A phenylalanine in a surface loop, flanked by a proline and a leucine, marked the site addressed on the target, a dinitrogenase iron-molybdenum cofactor biosynthesis domain-containing protein from Desulfobulbaceae. The binder was a nanobody (VHH). All structures were computed, and each outcome reflects a predicted assessment of the interface rather than a measured affinity.

The target sequence, which may represent one domain of the protein, was: MRVAMTVWGDRVSPVLDCARSLLVVEMAGSKVVDKAIEFVEAGYLPGMMRIIRKHGVQVLICGAVSQELANIIETCDVELIPFLAGDAETILETFARGQSISAFAMPGCRCAGGCRRRNDWSALKTSGNRSR

The starting nanobody sequence was: AVQLQASGGGFVQPGGSLRLSCAASGFTLSKYTTGWFRQAPGKEREFVSAILLRYQVEYYADSVKGRFTISRDNSKNTVYLQMNSLRAEDTATYYCAAGKRAFIFNPKGAYWGQGTQVTVSS

The predicted pose of the binder on its target:
Amino acid sequence: MRVAMTVWGDRVSPVLDCARSLLVVEMAGSKVVDKAIEFVEAGYLPGMMRIIRKHGVQVLICGAVSQELANIIETCDVELIPFLAGDAETILETFARGQSISAFAMPGCRCAGGCRRRNDWSALKTSGNRSR
Amino acid sequence: AVQLQASGGGFVQPGGSLRLSCAASGFTLSKYTTGWFRQAPGKEREFVSAILLRYQVEYYADSVKGRFTISRDNSKNTVYLQMNSLRAEDTATYYCAAGKRAFIFNPKGAYWGQGTQVTVSS
């Protein structure tokens, strides 16, 4: 299975539109068996999608993404796992083992009806309030 | 026919717990993103929680994180929302929805269930 992730250094890129690197991995036997870095032009989705098709990528992992871009990406025969943050290798190894990556998920609030701007990043910055 | 059935609502005191169920018929939930939304009177419908596709990535609104847990039982084709430490502001009609896309932020083209009422009051 081939999986791609938009990255910045060793971490998931915070925003898909701003990513300049696409990490493409092969997963077999519950582990990552091959890796490649592909460079992409930030904000140029057709270029990223060409690389995704070239490698036969089935799953794309990313950080923040607009609904418009998510819809476009999903029409291209790739499954999107959005709104993750953290160490790229750790996420990919956890995913390859079939273990939950939910610990890396950011809050996904888009404020239905009120979160219409493409760059409404503030809804994703809130810390959990678990205590009392 | 494709159907989602939400159930498990009721009256509960603050600090109490409820478990909502969303059972699907006519399609296999493990191939879909399934989520919970809620709407209080006079407010817009808001996202509560979702579980993504077969990879089971769980998402939570900040207002419920740490108190609510979404889960899926593939053998029963059902998604659950375990709601703990309930507060008055959790009072709403809760809706489940399922879709093939990352619809958790805009459920266009999703299948929707009937709502179930949750009332948290002293």

Residues were numbered sequentially along each chain, without an antibody numbering scheme. Each candidate was made by replacing binder residues in the template, meaning the best design so far.

In the starting model, that phenylalanine, target Phe83, met Tyr59 of the binder's CDR2 loop and Phe105 of its CDR3 loop. Binder Leu52, Tyr55 and Val57 together covered a nonpolar patch formed by target Val59, Ile81, Phe95 and Ile101, while binder Arg54 formed a salt bridge with target Glu79. Backbone hydrogen bonds linked binder Gln56 and Glu58 to target Ser102, and binder Ala102 to target Glu74.

Candidate 1 carried Leu53→Ser and Tyr59→Leu, both in CDR2, and ranked far worse than the starting design. Leu53 had made no persistent contact, whereas Tyr59 had hydrogen-bonded to the backbone of target Pro82 and rested against target Phe83 and Ala105. The candidate could not be placed reliably on the target. Leucine has neither a hydroxyl nor an aromatic ring, which made the loss of tyrosine the likelier cause, although the two replacements were not separated.

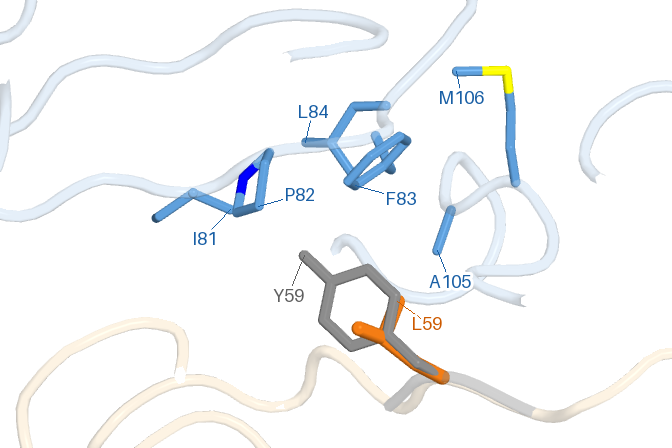
Tyr59→Leu is laid onto the template's pose near target Pro82, Phe83 and Ala105, with the old side chain in gray, the new one in orange and target residues in blue. In every panel, a dashed line is a polar contact in that particular model; the discussion ignores those that don't recur across predictions.

Candidate 2, with Arg54→Tyr and Val57→Thr in CDR2, was predicted to impair binding severely. In the template, Arg54 had paired with target Glu79 and Val57 had touched target Ile101; the candidate gave no dependable binding geometry. Tyrosine removed a complementary charge and threonine introduced a hydroxyl at a nonpolar contact, so either could have contributed.

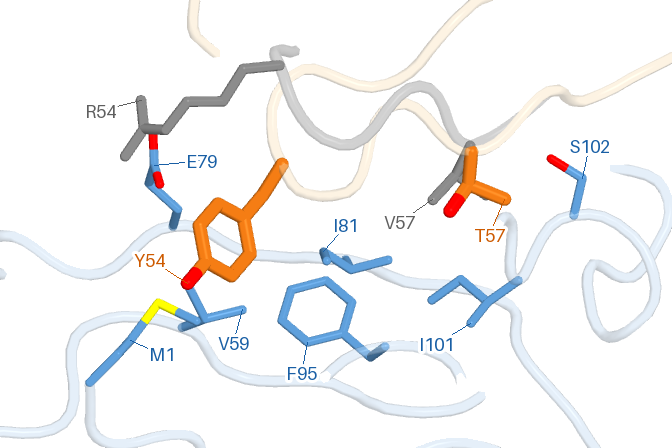
Arg54→Tyr and Val57→Thr are superimposed on the template's pose, with target Glu79, Ile81 and Ile101.

The CDR2 replacements Leu52→Phe and Arg54→Gln gave candidate 3, which scored far below the template. Leu52 had lain against target Ile81, next to the Arg54 salt bridge, and the new complex was too uncertain for contacts to be assigned. Glutamine can donate hydrogen bonds but cannot offset the charge of target Glu79, and phenylalanine may have been too bulky for the space leucine had occupied.

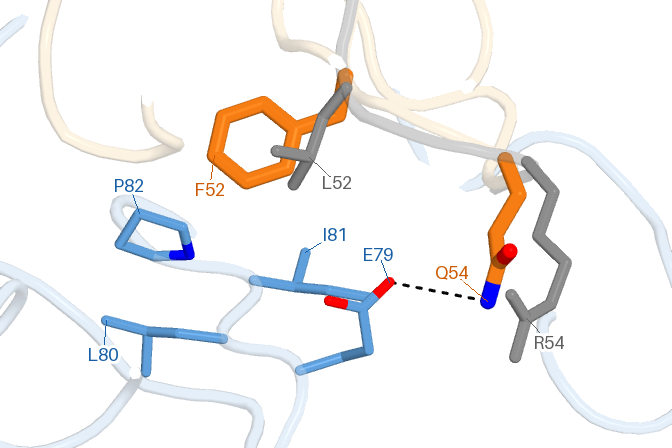
Leu52→Phe and Arg54→Gln are shown beside target Glu79, Leu80, Ile81 and Pro82.

Candidate 4 combined Leu53→Pro in CDR2 with Lys108→Ser in CDR3 and ranked better. Neither position engaged the target consistently before or after the change. The binder shifted, and its Gln56 lost the backbone hydrogen bond to target Ser102, so the contacts did not explain the gain. Proline restricts the backbone and might have favored a suitable CDR2 shape, but its effect was not isolated. Both replacements entered the template.

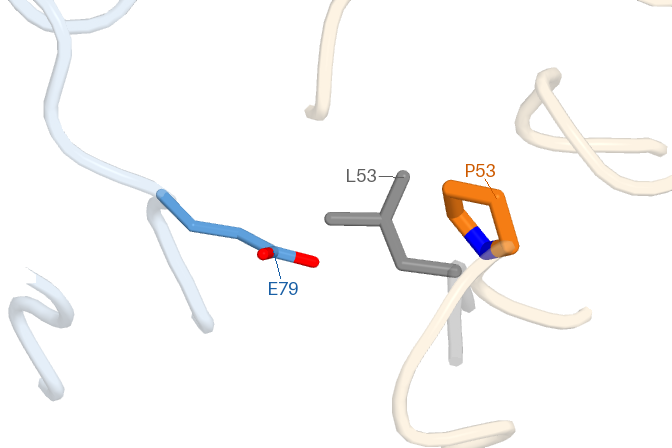
Leu53→Pro is shown with target Glu79.

With Arg54→His and Glu58→His in CDR2, candidate 5 was expected to be a much weaker binder than the new template. His54 still touched target Glu79 but formed no salt bridge. His58 kept the backbone hydrogen bond to target Ser102 and added further hydrogen bonding to it, and in the altered pose binder Val57 reached target Ile81. These gains apparently did not make up for the ion pair, which histidine, shorter than arginine and mostly neutral, is poorly suited to supply.

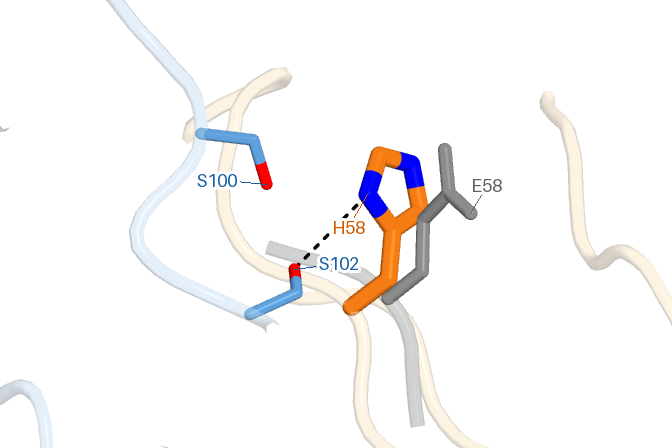
Glu58→His appears alongside target Ser100 and Ser102.

Candidate 6 introduced Phe103→Gln and Ser108→Gln in CDR3 and ranked about level with the template, which was retained. The ring of Phe103 had spanned target Val65, Ser66, Gln67, Ala70 and Phe83, whereas Gln103 only grazed target Gln67. As the binder moved, however, its Gln108 met target Thr126, its Ala102 met target Ala70, and its Arg101 gained a backbone hydrogen bond to target Glu74 and contact with target Glu79. The new contacts may have balanced the lost aromatic packing.

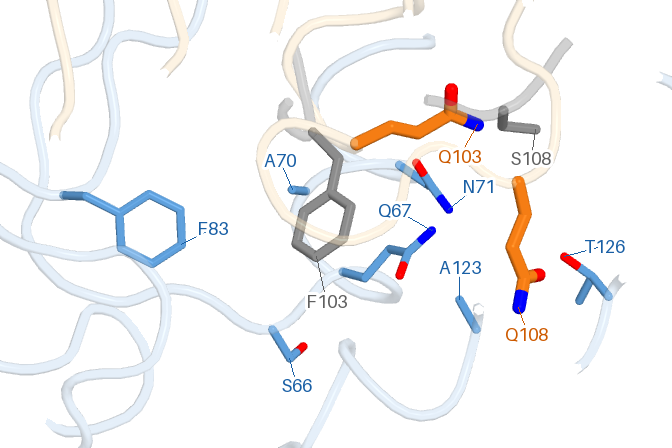
Phe103→Gln and Ser108→Gln are drawn with target Gln67, Ala70, Phe83 and Thr126.

Leu52→Ile in CDR2 and Tyr111→Trp in CDR3 made candidate 7 less likely to bind, by the model. The pose changed, and Ile52 merely brushed target Pro82 where leucine had been seated against target Ile81. Binder position 111 had no lasting contact with either side chain. Isoleucine branches closer to the backbone than leucine, suggesting that shape mattered at position 52 as well as hydrophobicity.

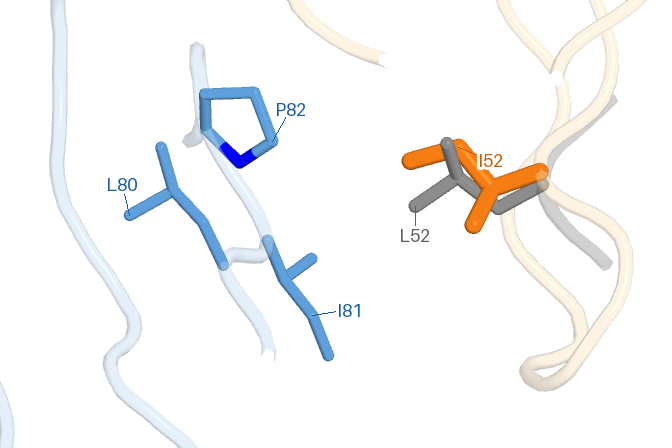
Leu52→Ile is shown next to target Leu80, Ile81 and Pro82.

Candidate 8 contained Tyr59→Trp in CDR2 with Arg101→Phe and Gly109→Ala in CDR3, and it scored far below the template. Trp59 preserved the hydrogen bond to the backbone of target Pro82 and the packing with Pro82 and Phe83, but lost target Ala105. Phe101 exchanged arginine's contact with target Asn71 for target Pro82, Phe83 and Trp121 and a backbone hydrogen bond to target Glu74; Ala109 made no regular contact. In the shifted complex, binder Gln56 gained bonds to target Ser100 and Ser102, while binder Arg54 lost its packing against target Glu79. Larger rings may have displaced the binder from a better fit, but the contacts did not clearly account for so large a decline.

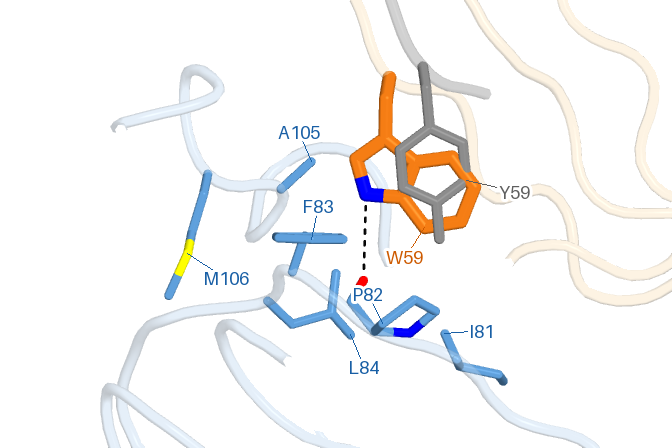
Tyr59→Trp is shown with target Pro82, Phe83 and Ala105.

In candidate 9, Tyr59→Val and Arg101→Thr were together predicted to impair binding greatly. Tyr59 had engaged target Pro82, Phe83 and Ala105, and Arg101 had touched target Asn71, but no trustworthy placement emerged after the change. Valine is short and its side chain cannot hydrogen-bond, so it probably could not stand in for tyrosine. A contribution from Thr101 could not be excluded.

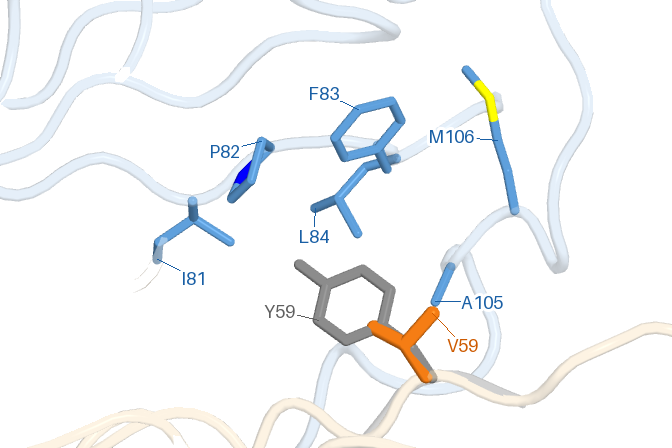
Tyr59→Val is overlaid on the template's pose beside target Pro82, Phe83 and Ala105.

Candidate 10, bearing Leu52→Val and Glu58→Tyr in CDR2 and Ser108→Arg in CDR3, ranked far worse. Its orientation on the target was unresolved. Previously, Leu52 had contacted target Ile81, Glu58 had made a backbone hydrogen bond to target Ser102, and Ser108 had lacked a stable partner. Valine shares the early branching of isoleucine and may likewise have failed to reach target Ile81, although the other replacements also altered bulk and charge.

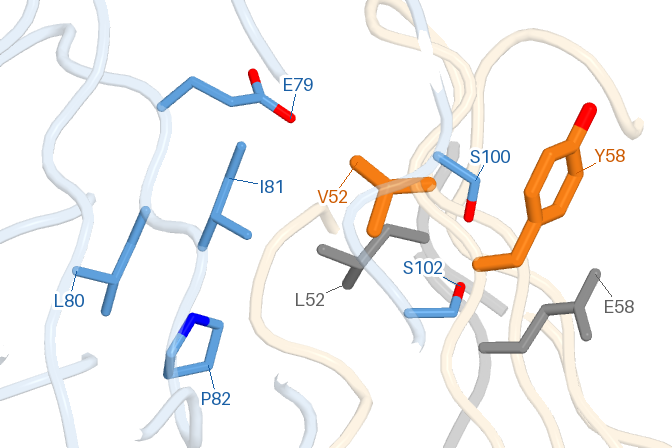
Leu52→Val and Glu58→Tyr are drawn with target Ile81, Pro82, Ser100 and Ser102.

Tyr55→Arg in CDR2 and Phe103→Trp in CDR3 yielded candidate 11, which was expected to be a weaker binder. Arg55 retained tyrosine's contacts with target Glu79, Ile81 and Phe95 and added a salt bridge to Glu79, but lost target Val59. Trp103 covered the same residues as phenylalanine and hydrogen-bonded to the backbone of target Val65. With the accompanying shift, binder Glu58 and Arg101 gained hydrogen bonds to target Ser102 and Asn71, respectively. The cost of placing a charge against a largely nonpolar patch may have outweighed these polar gains.

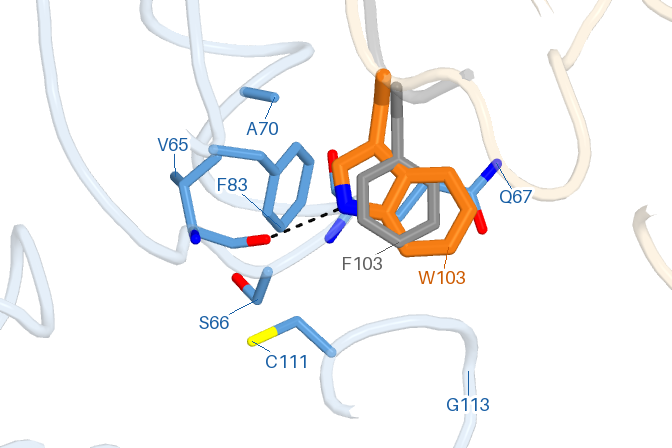
Phe103→Trp is shown among target Val65, Ser66, Gln67, Ala70 and Phe83.

Candidate 12 carried Ile104→Pro and Ala110→Val in CDR3, a pair predicted to improve binding. Pro104 settled against target Phe83, where isoleucine had made no sustained contact, and position 110 remained without a partner. The pose adjusted so that binder framework residue Phe47 met target Gly108 and binder Val57 met target Ile81. Proline rings pack well against aromatic side chains and also stiffen loops, either of which could have helped. Both replacements were carried forward.

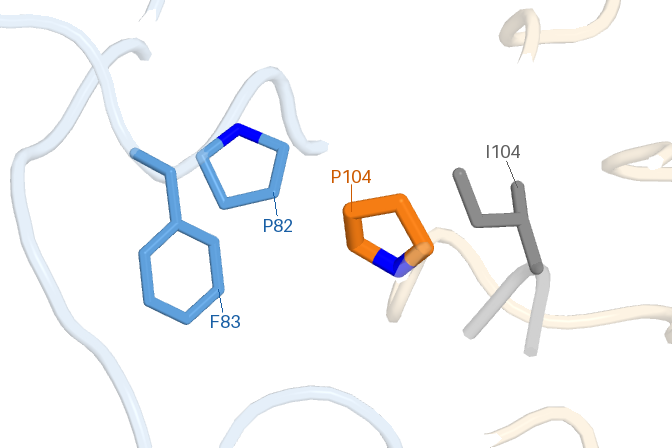
Ile104→Pro is shown beside target Pro82 and Phe83.

Candidate 13, with Tyr55→His in CDR2 and Pro107→Glu in CDR3, was much less likely to bind than this template, by the model. His55 hydrogen-bonded to target Glu79 and stayed against Glu79, Ile81 and Phe95, but no longer reached target Val59. Glu107 touched target Arg130, whereas proline had had no regular partner. The binder moved, separating its Phe47 from target Gly108, its Ala102 from target Leu80 and its Phe103 from target Ser66. The CDR3 losses suggested that Pro107 might have been supporting the shape of that loop.

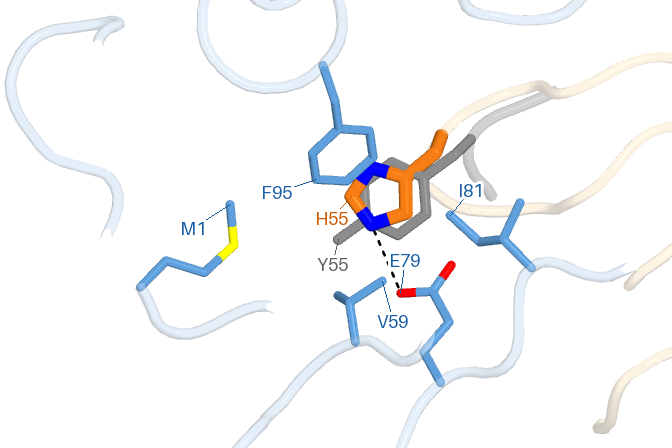
Tyr55→His is shown with target Val59, Glu79, Ile81 and Phe95.

Candidate 14 combined Tyr55→His with Thr34→Val in CDR1 and Gly99→Ser in CDR3, and it scored above the template. His55 again gave up target Val59, hydrogen-bonded to target Glu79 and lay against target Ile81 and Phe95. Binder positions 34 and 99 had no consistent target contact before or after, so any effect of theirs was presumably indirect. Because histidine was tolerated here, Pro107→Glu became the more probable cause of the decline in candidate 13, although histidine itself was not shown to be beneficial. All three replacements passed into the template.

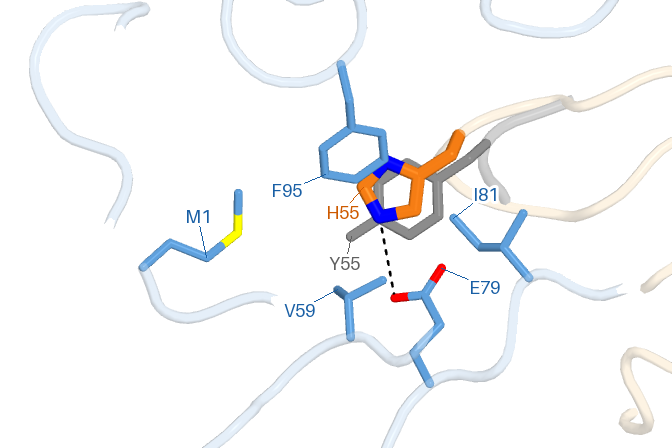
Tyr55→His is viewed with target Met1, Val59, Glu79, Ile81 and Phe95.

Candidate 15 paired the reversion His55→Tyr with Gln56→Asn in CDR2 and was expected to be a stronger binder. Tyr55 gave up the hydrogen bond to target Glu79 but again covered target Val59, Glu79, Ile81 and Phe95. Asn56, like glutamine before it, only skimmed target Ser102. Fuller coverage of the nonpolar patch plausibly counted for more than the hydrogen bond, though asparagine could also have influenced the loop. Both replacements were kept.

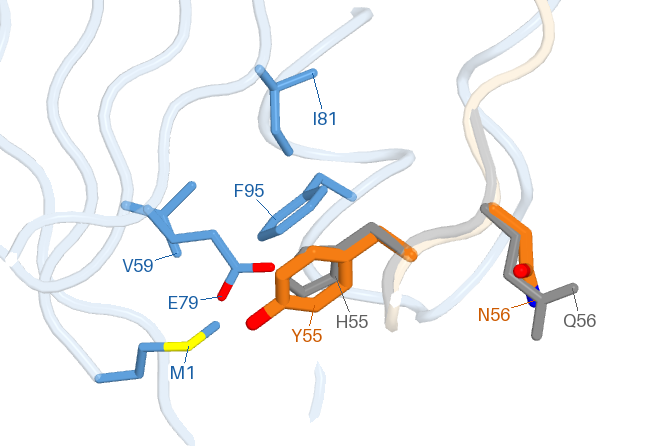
His55→Tyr and Gln56→Asn are drawn with target Val59, Glu79, Ile81 and Phe95.

Candidate 15 was the best design overall. It ranked far better than the starting nanobody, and its interface was predicted with confidence. It differed from the start by Thr34→Val, Leu53→Pro, Gln56→Asn, Gly99→Ser, Ile104→Pro, Lys108→Ser and Ala110→Val.

Its sequence was: AVQLQASGGGFVQPGGSLRLSCAASGFTLSKYTVGWFRQAPGKEREFVSAILPRYNVEYYADSVKGRFTISRDNSKNTVYLQMNSLRAEDTATYYCAASKRAFPFNPSGVYWGQGTQVTVSS

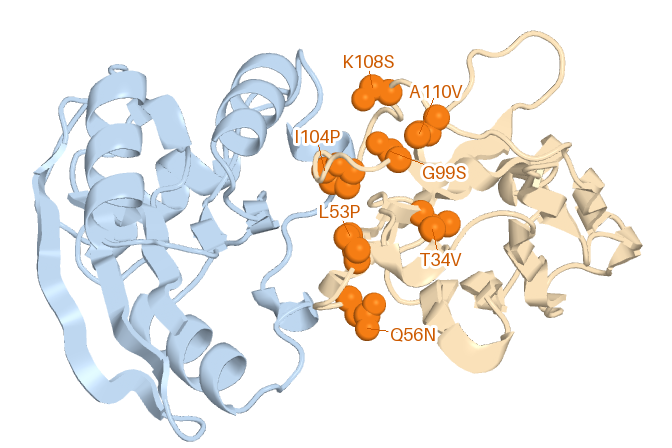
The whole final complex is shown with the target in pale blue, the binder in pale orange and the side chains that differ from the start as orange spheres.

Taken together, the predictions favored keeping the original CDR2 contact residues, with the caveat that every candidate changed more than one position. The preferred binder had leucine at 52 against target Ile81, a long, positively charged arginine at 54 opposite target Glu79, and tyrosine at 59 to hydrogen-bond to the backbone of target Pro82 while lying against Phe83 and Ala105. An aromatic ring at binder position 55, preferably tyrosine, and a small nonpolar valine at 57 covered the patch formed by target Val59, Ile81, Phe95 and Ile101. In CDR3, the predictions favored surrounding target Phe83 with the rings of Phe103, Pro104 and Phe105, although glutamine at 103 was tolerated in one combination. Hydrogen bonds from binder Glu58, Ala102 and Asn106 to target Ser102, Glu74 and Gln67, respectively, supported this packing, and prolines at binder positions 53 and 107 may have helped to shape the loops. The changes to avoid, by the model, were removing the charge at binder position 54, substituting Tyr59, placing a β-branched or bulkier residue at 52 and, more tentatively, introducing a charge at 55 or 107. Additional polar contacts did not reliably improve the predictions when the existing salt bridge or nonpolar fit was lost.